# Mutating a minibinder against an Aureobasidium RNase III domain-containing protein

The target was an RNase III domain-containing protein from Aureobasidium, or possibly one domain of it.

Target sequence: MDSFQQQEQRRQQQRTEELIGYRFRSNKYITEALTLCVPGGNYRLAVVGDCKMGSAMVDEWYLGNTPRKNWTTMRENLLGNINLTRVTRATGLAACVMSEGLPCSDKQAATFLEAVIGAVYVDSGYDMERVKSAMKTLGILQVVVFSPLRPD

Starting design, a 78-residue minibinder: MTPEERRRLIERYIREGEEEARRAAERLREEGRPGDIDREIFRVMNRYLERAAAEFGVDLEGAVRFVRARNRLYDEFS

Folding the sequences together gives this model.
Amino acid sequence: MDSFQQQEQRRQQQRTEELIGYRFRSNKYITEALTLCVPGGNYRLAVVGDCKMGSAMVDEWYLGNTPRKNWTTMRENLLGNINLTRVTRATGLAACVMSEGLPCSDKQAATFLEAVIGAVYVDSGYDMERVKSAMKTLGILQVVVFSPLRPD
Amino acid sequence: MTPEERRRLIERYIREGEEEARRAAERLREEGRPGDIDREIFRVMNRYLERAAAEFGVDLEGAVRFVRARNRLYDEFS
Repeated sequence: MDSFQQQEQRRQQQRTEELIGYRFRSNKYITEALTLCVPGGNYRLAVVGDCKMGSAMVDEWYLGNTPRKNWTTMRENLLGNINLTRVTRATGLAACVMSEGLPCSDKQAATFLEAVIGAVYVDSGYDMERVKSAMKTLGILQVVVFSPLRPD
Repeated sequence: MTPEERRRLIERYIREGEEEARRAAERLREEGRPGDIDREIFRVMNRYLERAAAEFGVDLEGAVRFVRARNRLYDEFS
């Protein structure tokens, strides 16, 4: 990897960190997350991210005491590819990556967001609070209160 | 605060956020900056959601309502 490519990778990481509010401890996982659509790319981290975002959301859903059918609809609205693509583009996160010199596709944008969250989870030492914080910063899950009768 | 009162406040904040976001998006279009519209919609709607969460709390249903409103705005200006 030449000096220009190393400098560009540092810029991509820095922009990603600013947008998600998390500083990676190691470059390993964020470099993997930035690797789009190739064998050994970011797909495994995206699986991690999808699962962990679901975990963060289901905690809030359970405390809200709503029917099971509401879970499916709410999950699709927040964590479905349509919303994740729009979050990735509107925050500027999609602009942090290129696919062979071109802007990423919608599927690549959603996958990249999932992979970044997966990278946060693994890099932080499997810390769901950092996942929740990144989701909040990205406008995916901004829930503070799930007790409808909480007095505060 | 009752669940019904919270729901009404959430709907009010969504409505106010939509109005402000729509005006901002229209200004950006008039200024020849259509590439900034989605980011501004995101910024405005998220500010209202953060305010609602801090002032009276937002449950998951309320968060979903905010996200759906934000996505409708993206479509309105696409």

All structures and effects described here were predicted by models, and none was checked by experiment.

The binder lay with helices 2 and 3 against the target. Along helix 3, L60, E61, V64, V67 and R68 covered a largely hydrophobic patch formed by target M57, W61, M74, N77 and L78. Further along, R70 hydrogen-bonded to the backbone of target G139, N71 bonded to target N83 and R86, Y74 leaned on R86, and D75 formed a salt bridge with it. From helix 2, F42 rested near target A90 and T91, while L49 and E50 met target Q142. This was the first working design.

## 1. N71H

Binder N71 hydrogen-bonded to target N83 and lay against target R86, with which it also shared a backbone hydrogen bond. The N71H mutant was predicted to bind far less tightly than the working design. It could not be placed reliably on the target, so perhaps the larger ring was hard to accommodate in this version of the interface.

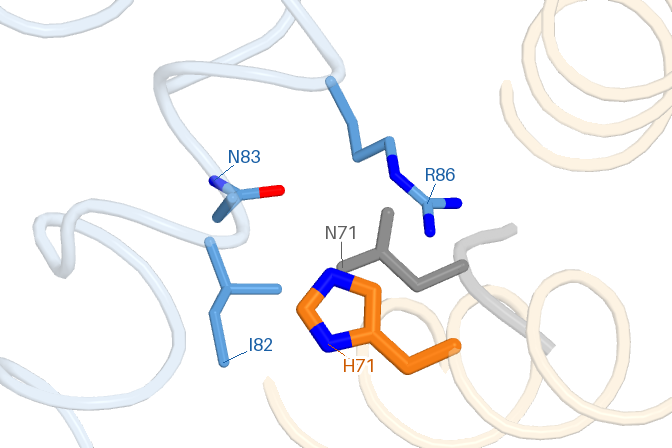
N71H beside target I82, N83 and R86, with the old side chain gray, the new one orange and target residues blue. The close-ups each come from a single predicted structure, whose polar contacts are dashed; only those that persist from model to model count as bonds in the text.

## 2. L60F

Binder L60, early in helix 3, nestled among target M57, W61 and M74. For L60F, computed binding was much lower. No dependable pose emerged. Phenylalanine is also hydrophobic, which suggested that its size or flat shape was the problem.

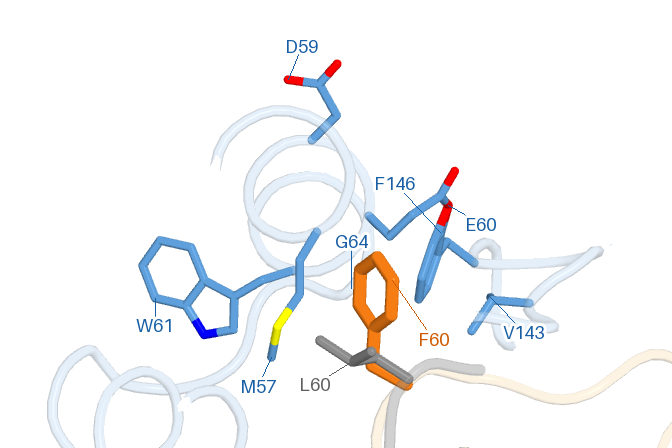
L60F laid onto the earlier design's pose, near target M57, E60 and W61.

## 3. R70S

Binder R70 reached from helix 3 to the backbone of G139, in a target loop. With R70S, modelled binding appeared greatly diminished. The binder's position became uncertain, and serine was probably too short to reach the partners available to arginine.

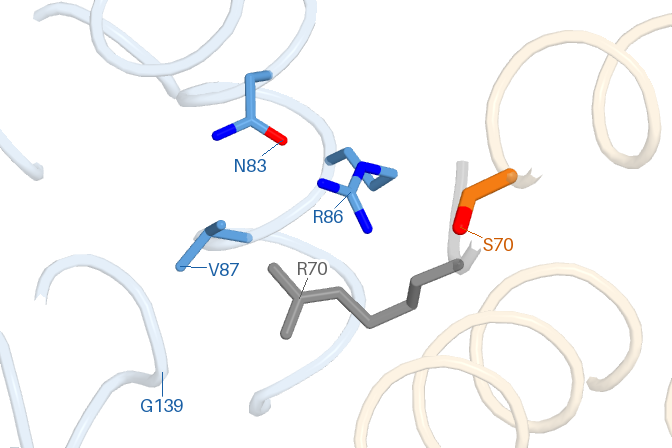
R70S with target N83, R86, V87 and G139.

## 4. L60M

This mutation exchanged the branched leucine touching target M57, W61 and M74 for a flexible, unbranched side chain. For predicted binding, L60M was very harmful. The model found no convincing placement. As methionine is similar to leucine in size and greasiness, shape seemed to matter here.

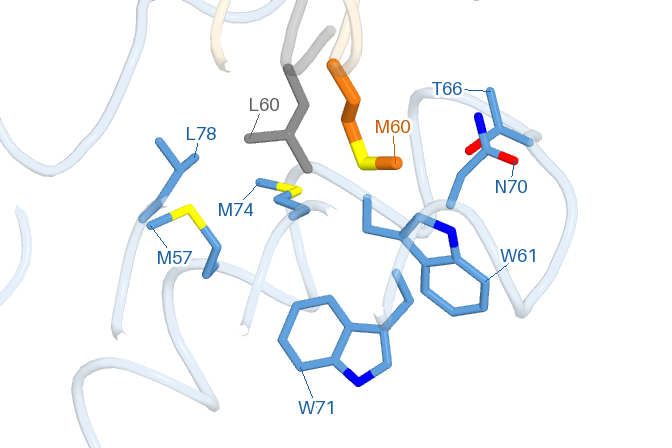
L60M among target M57, W61, M74 and L78.

## 5. L60A

Here the leucine facing target M57, W61 and M74 was trimmed to a methyl group. With L60A, the binder ended up binding far worse in the prediction. Its pose was unreliable, and alanine presumably left too much of the hydrophobic patch uncovered.

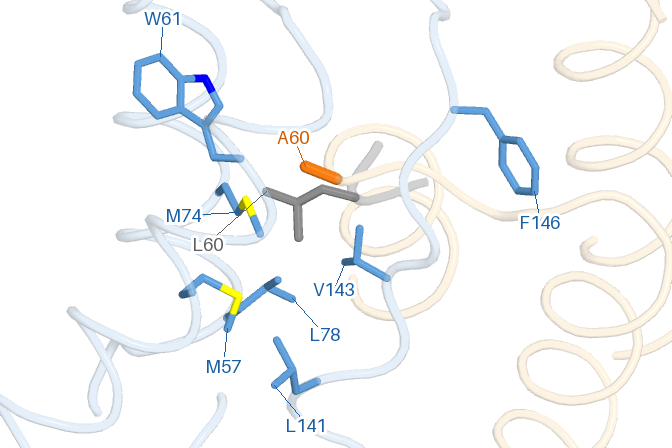
L60A facing target M57, W61, M74 and L78.

## 6. F42M

Binder F42, on helix 2, pressed against target A90, T91, L138 and G139. In expected binding, F42M made the binder inferior to the working design. M42 kept A90 and T91 but lost L138 and G139, suggesting that the broad ring bridged this surface better. Elsewhere, binder A63 gained contact with target V143, and binder R68 lost contact with target N77.

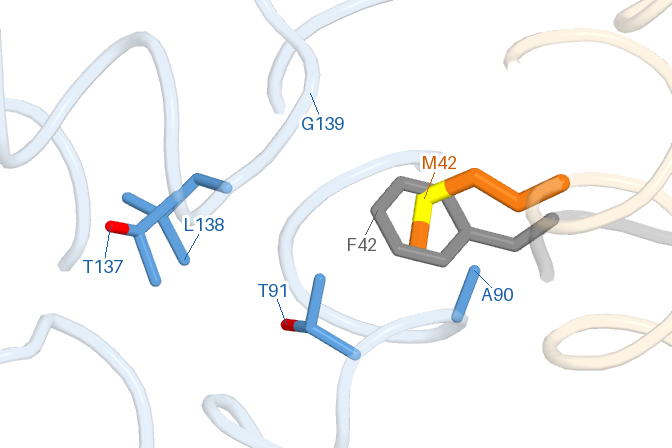
F42M near target A90, T91, L138 and G139.

## 7. R68K

Binder R68, on helix 3, lay against target N77. The R68K mutant was predicted to bind about as well as the working design. Lysine kept the contact, plausibly because it is also long and positively charged. The mutation was not carried forward.

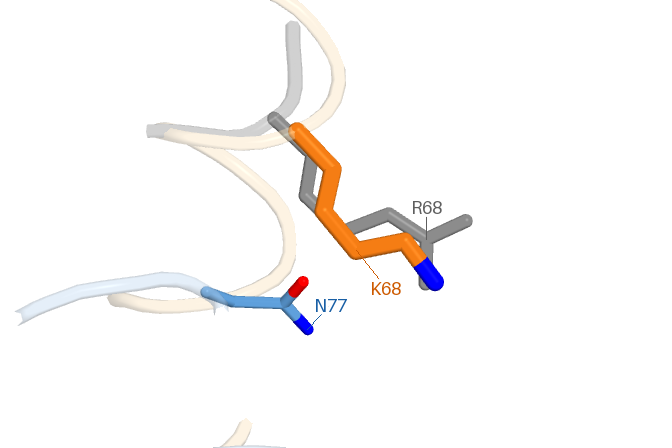
R68K next to target N77.

## 8. L60N+R68K

This mutant combined a polar replacement for L60, which touched target M57, W61 and M74, with lysine in place of R68, beside target N77. For L60N+R68K, computed binding was much lower. Neither residue could be located with confidence. Since R68K alone had been neutral, the likely cause was an amide facing hydrophobic target residues.

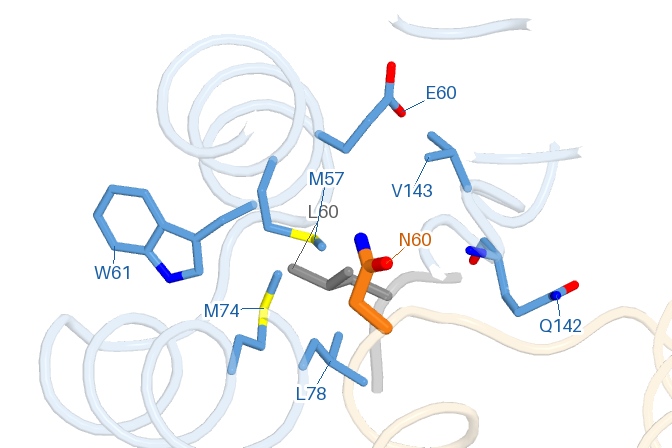
L60N with target M57, W61, M74 and L78.

## 9. R70Q

Glutamine replaced the binder arginine that bonded to the backbone of target G139. In the presence of R70Q, predicted binding appeared diminished. The pose was again uncertain, although the loss was smaller than with serine. Glutamine may have preserved some of arginine's reach, but it lacks the full length and the charge.

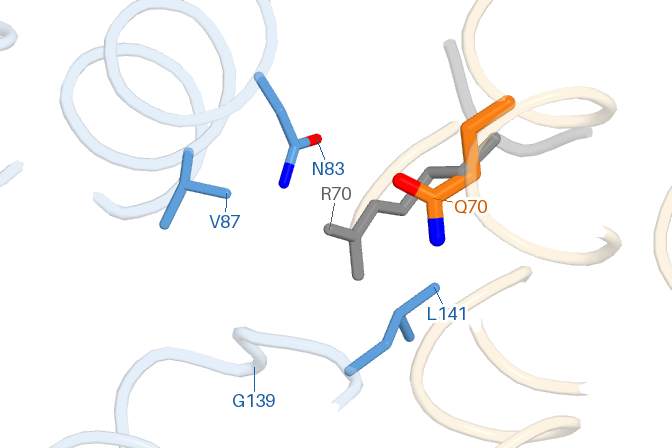
R70Q near target N83, V87, G139 and L141.

## 10. Y74D

Binder Y74, late in helix 3, leaned on target R86. For modelled binding, Y74D was severely harmful. No trustworthy pose remained. An acid might seem a natural partner for arginine, but binder D75 already supplied one, and the ring's packing surface was probably worth more than another charge.

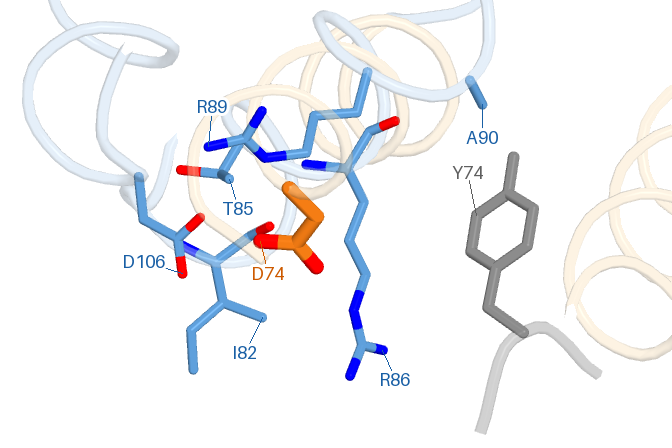
Y74D laid onto the earlier design's pose, near target R86, R89 and A90.

## 11. V58R+D59H

In the binder loop before helix 3, V58 grazed target V143 and V144, and D59 grazed V143. With V58R+D59H, the binder ended up with far worse predicted binding. It had no well-defined placement, and the faint original contacts did not explain the loss. Neither mutation could be blamed individually.

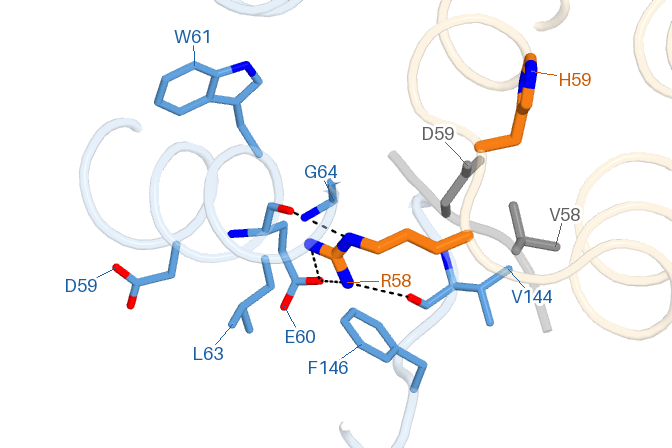
V58R+D59H with target E60, W61, V144 and F146.

## 12. V58W

Binder V58, at the fringe of target V143 and V144, became tryptophan. In computed binding, V58W left the binder far inferior to the working design. The complex was poorly defined. Both mutants at this position added bulk, so the loop may have needed a compact residue.

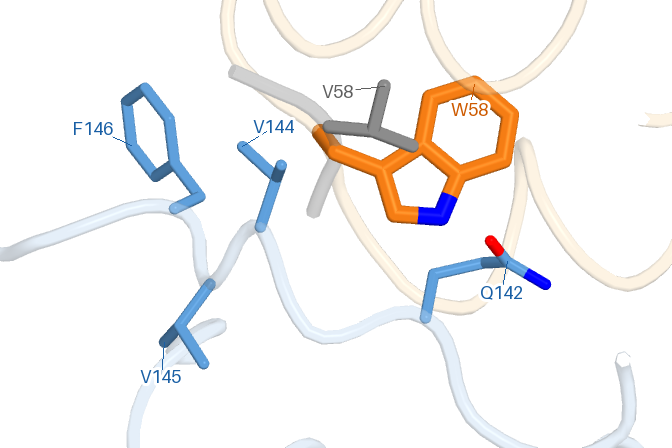
V58W near target Q142, V144, V145 and F146.

## 13. A63Q

Binder A63, on helix 3, only brushed target L78 and V143. The A63Q mutant was predicted to bind more tightly than the working design, and replaced it. Q63 lay along target Q142 and hydrogen-bonded to its backbone, so the longer polar side chain apparently spanned a gap that alanine could not. Binder A53 also met Q142, and binder R68 traded packing against target N77 for a hydrogen bond.

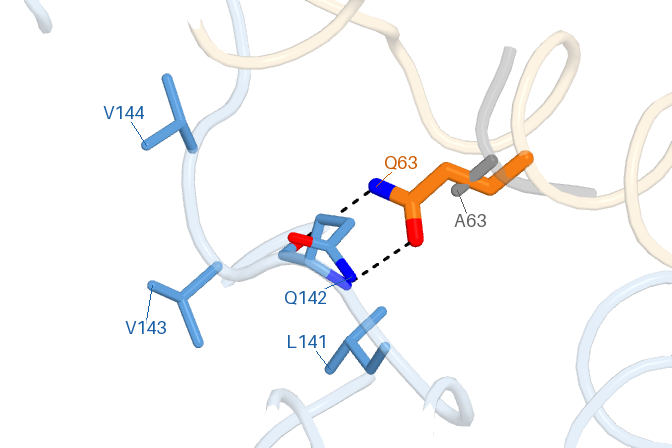
A63Q beside target L141, Q142, V143 and V144.

## 14. N46Q+Y74F

Binder N46, on helix 2, scarcely reached target G139 and Q142, while Y74 now rested on target R86 and A90. For N46Q+Y74F, computed binding was higher, and both mutations joined A63Q in the working design.

Q46 settled against G139, and F74 kept the tyrosine's contacts, suggesting that the hydroxyl was dispensable. Binder R68 regained its packing with target N77, while binder A53 left Q142 and binder N71 lost its backbone hydrogen bond with R86. Glutamine's extra reach may have helped, but neither mutation was tried alone.

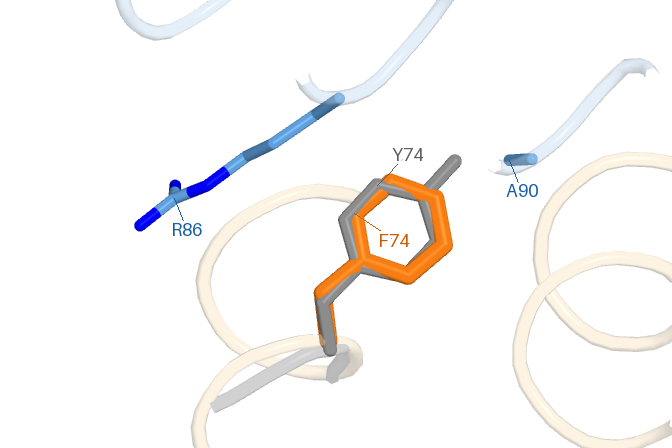
Y74F against target R86 and A90.

## 15. N71H

In the working design carrying N46Q+A63Q+Y74F, N71 hydrogen-bonded to target N83 and touched target R86. In the presence of N71H, predicted binding appeared enhanced, and the mutation was kept. H71 preserved both interactions and added packing against N83, although binder R68 lost its packing with target N77.

The same mutation had been very damaging in the starting design. Possibly the intervening changes, after which N71 no longer had its backbone hydrogen bond, let the ring fit at less cost.

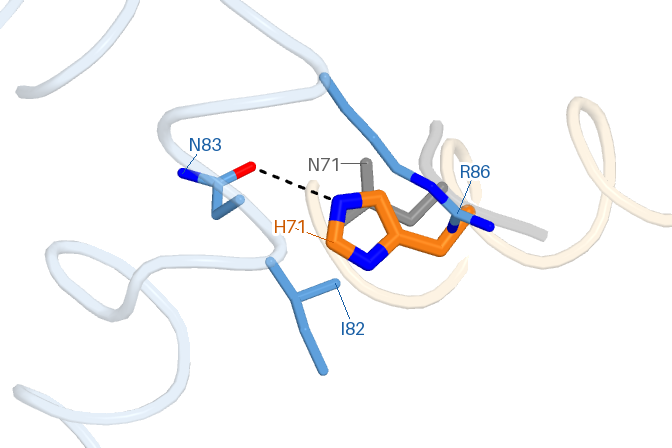
N71H with target I82, N83 and R86.

## 16. L60G+E61Y

Binder L60 now contacted target M57, E60, W61 and M74, while binder E61 just skimmed M74. For modelled binding, L60G+E61Y was harmful, and the pair was dropped. The pose shifted, with G60 making only glancing contacts and Y61 resting on target T73. Binder Q63 moved its hydrogen bond from the backbone of target Q142 to that of I140 and met target L78, and binder Q46 lost target G139. Removing leucine was the likelier cause, given the other L60 mutants, though this pair did not isolate it.

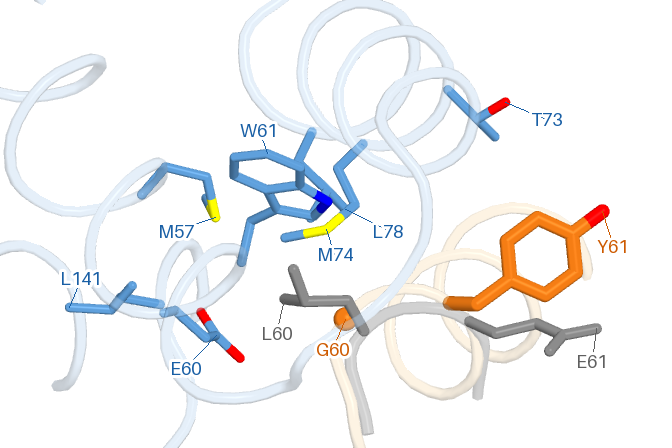
L60G+E61Y among target M57, W61, T73, M74 and L78.

## The final design

The best design overall was N46Q+A63Q+N71H+Y74F. It was predicted to bind far better than the starting design, with a confidently modelled interface.

Final sequence: MTPEERRRLIERYIREGEEEARRAAERLREEGRPGDIDREIFRVMQRYLERAAAEFGVDLEGQVRFVRARHRLFDEFS

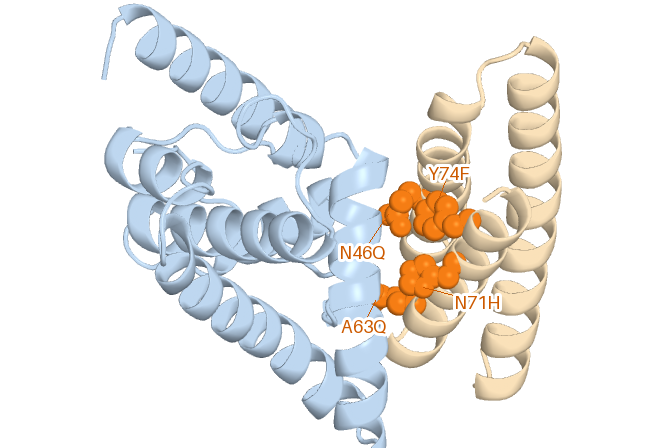
The final complex, with the target pale blue, the binder pale orange and side chains that differ from the start as orange spheres.

## What this target wants from a binder

The predictions favored a hydrophobic anchor on binder helix 3, with L60 against target M57, W61 and M74, and V64 and V67 covering target L78. At target R86 they favored an aromatic ring at binder position 74, beside the D75 salt bridge. On helix 2, phenylalanine at 42 suited the surface at target A90 and T91 better than methionine.

Around these, they favored polar side chains with reach: binder Q63 to the backbone of target Q142, Q46 (tried only with F74) to target G139, and arginine or lysine at 68 to target N77. Binder R70 outperformed shorter replacements and ended up bonded to target N83. H71 also bonded to N83, but was favored only once the other mutations were present.

The changes to avoid, according to the predictions, were replacing L60, even with another hydrophobic residue, shortening R70, putting aspartate at 74 and adding bulk at loop position 58.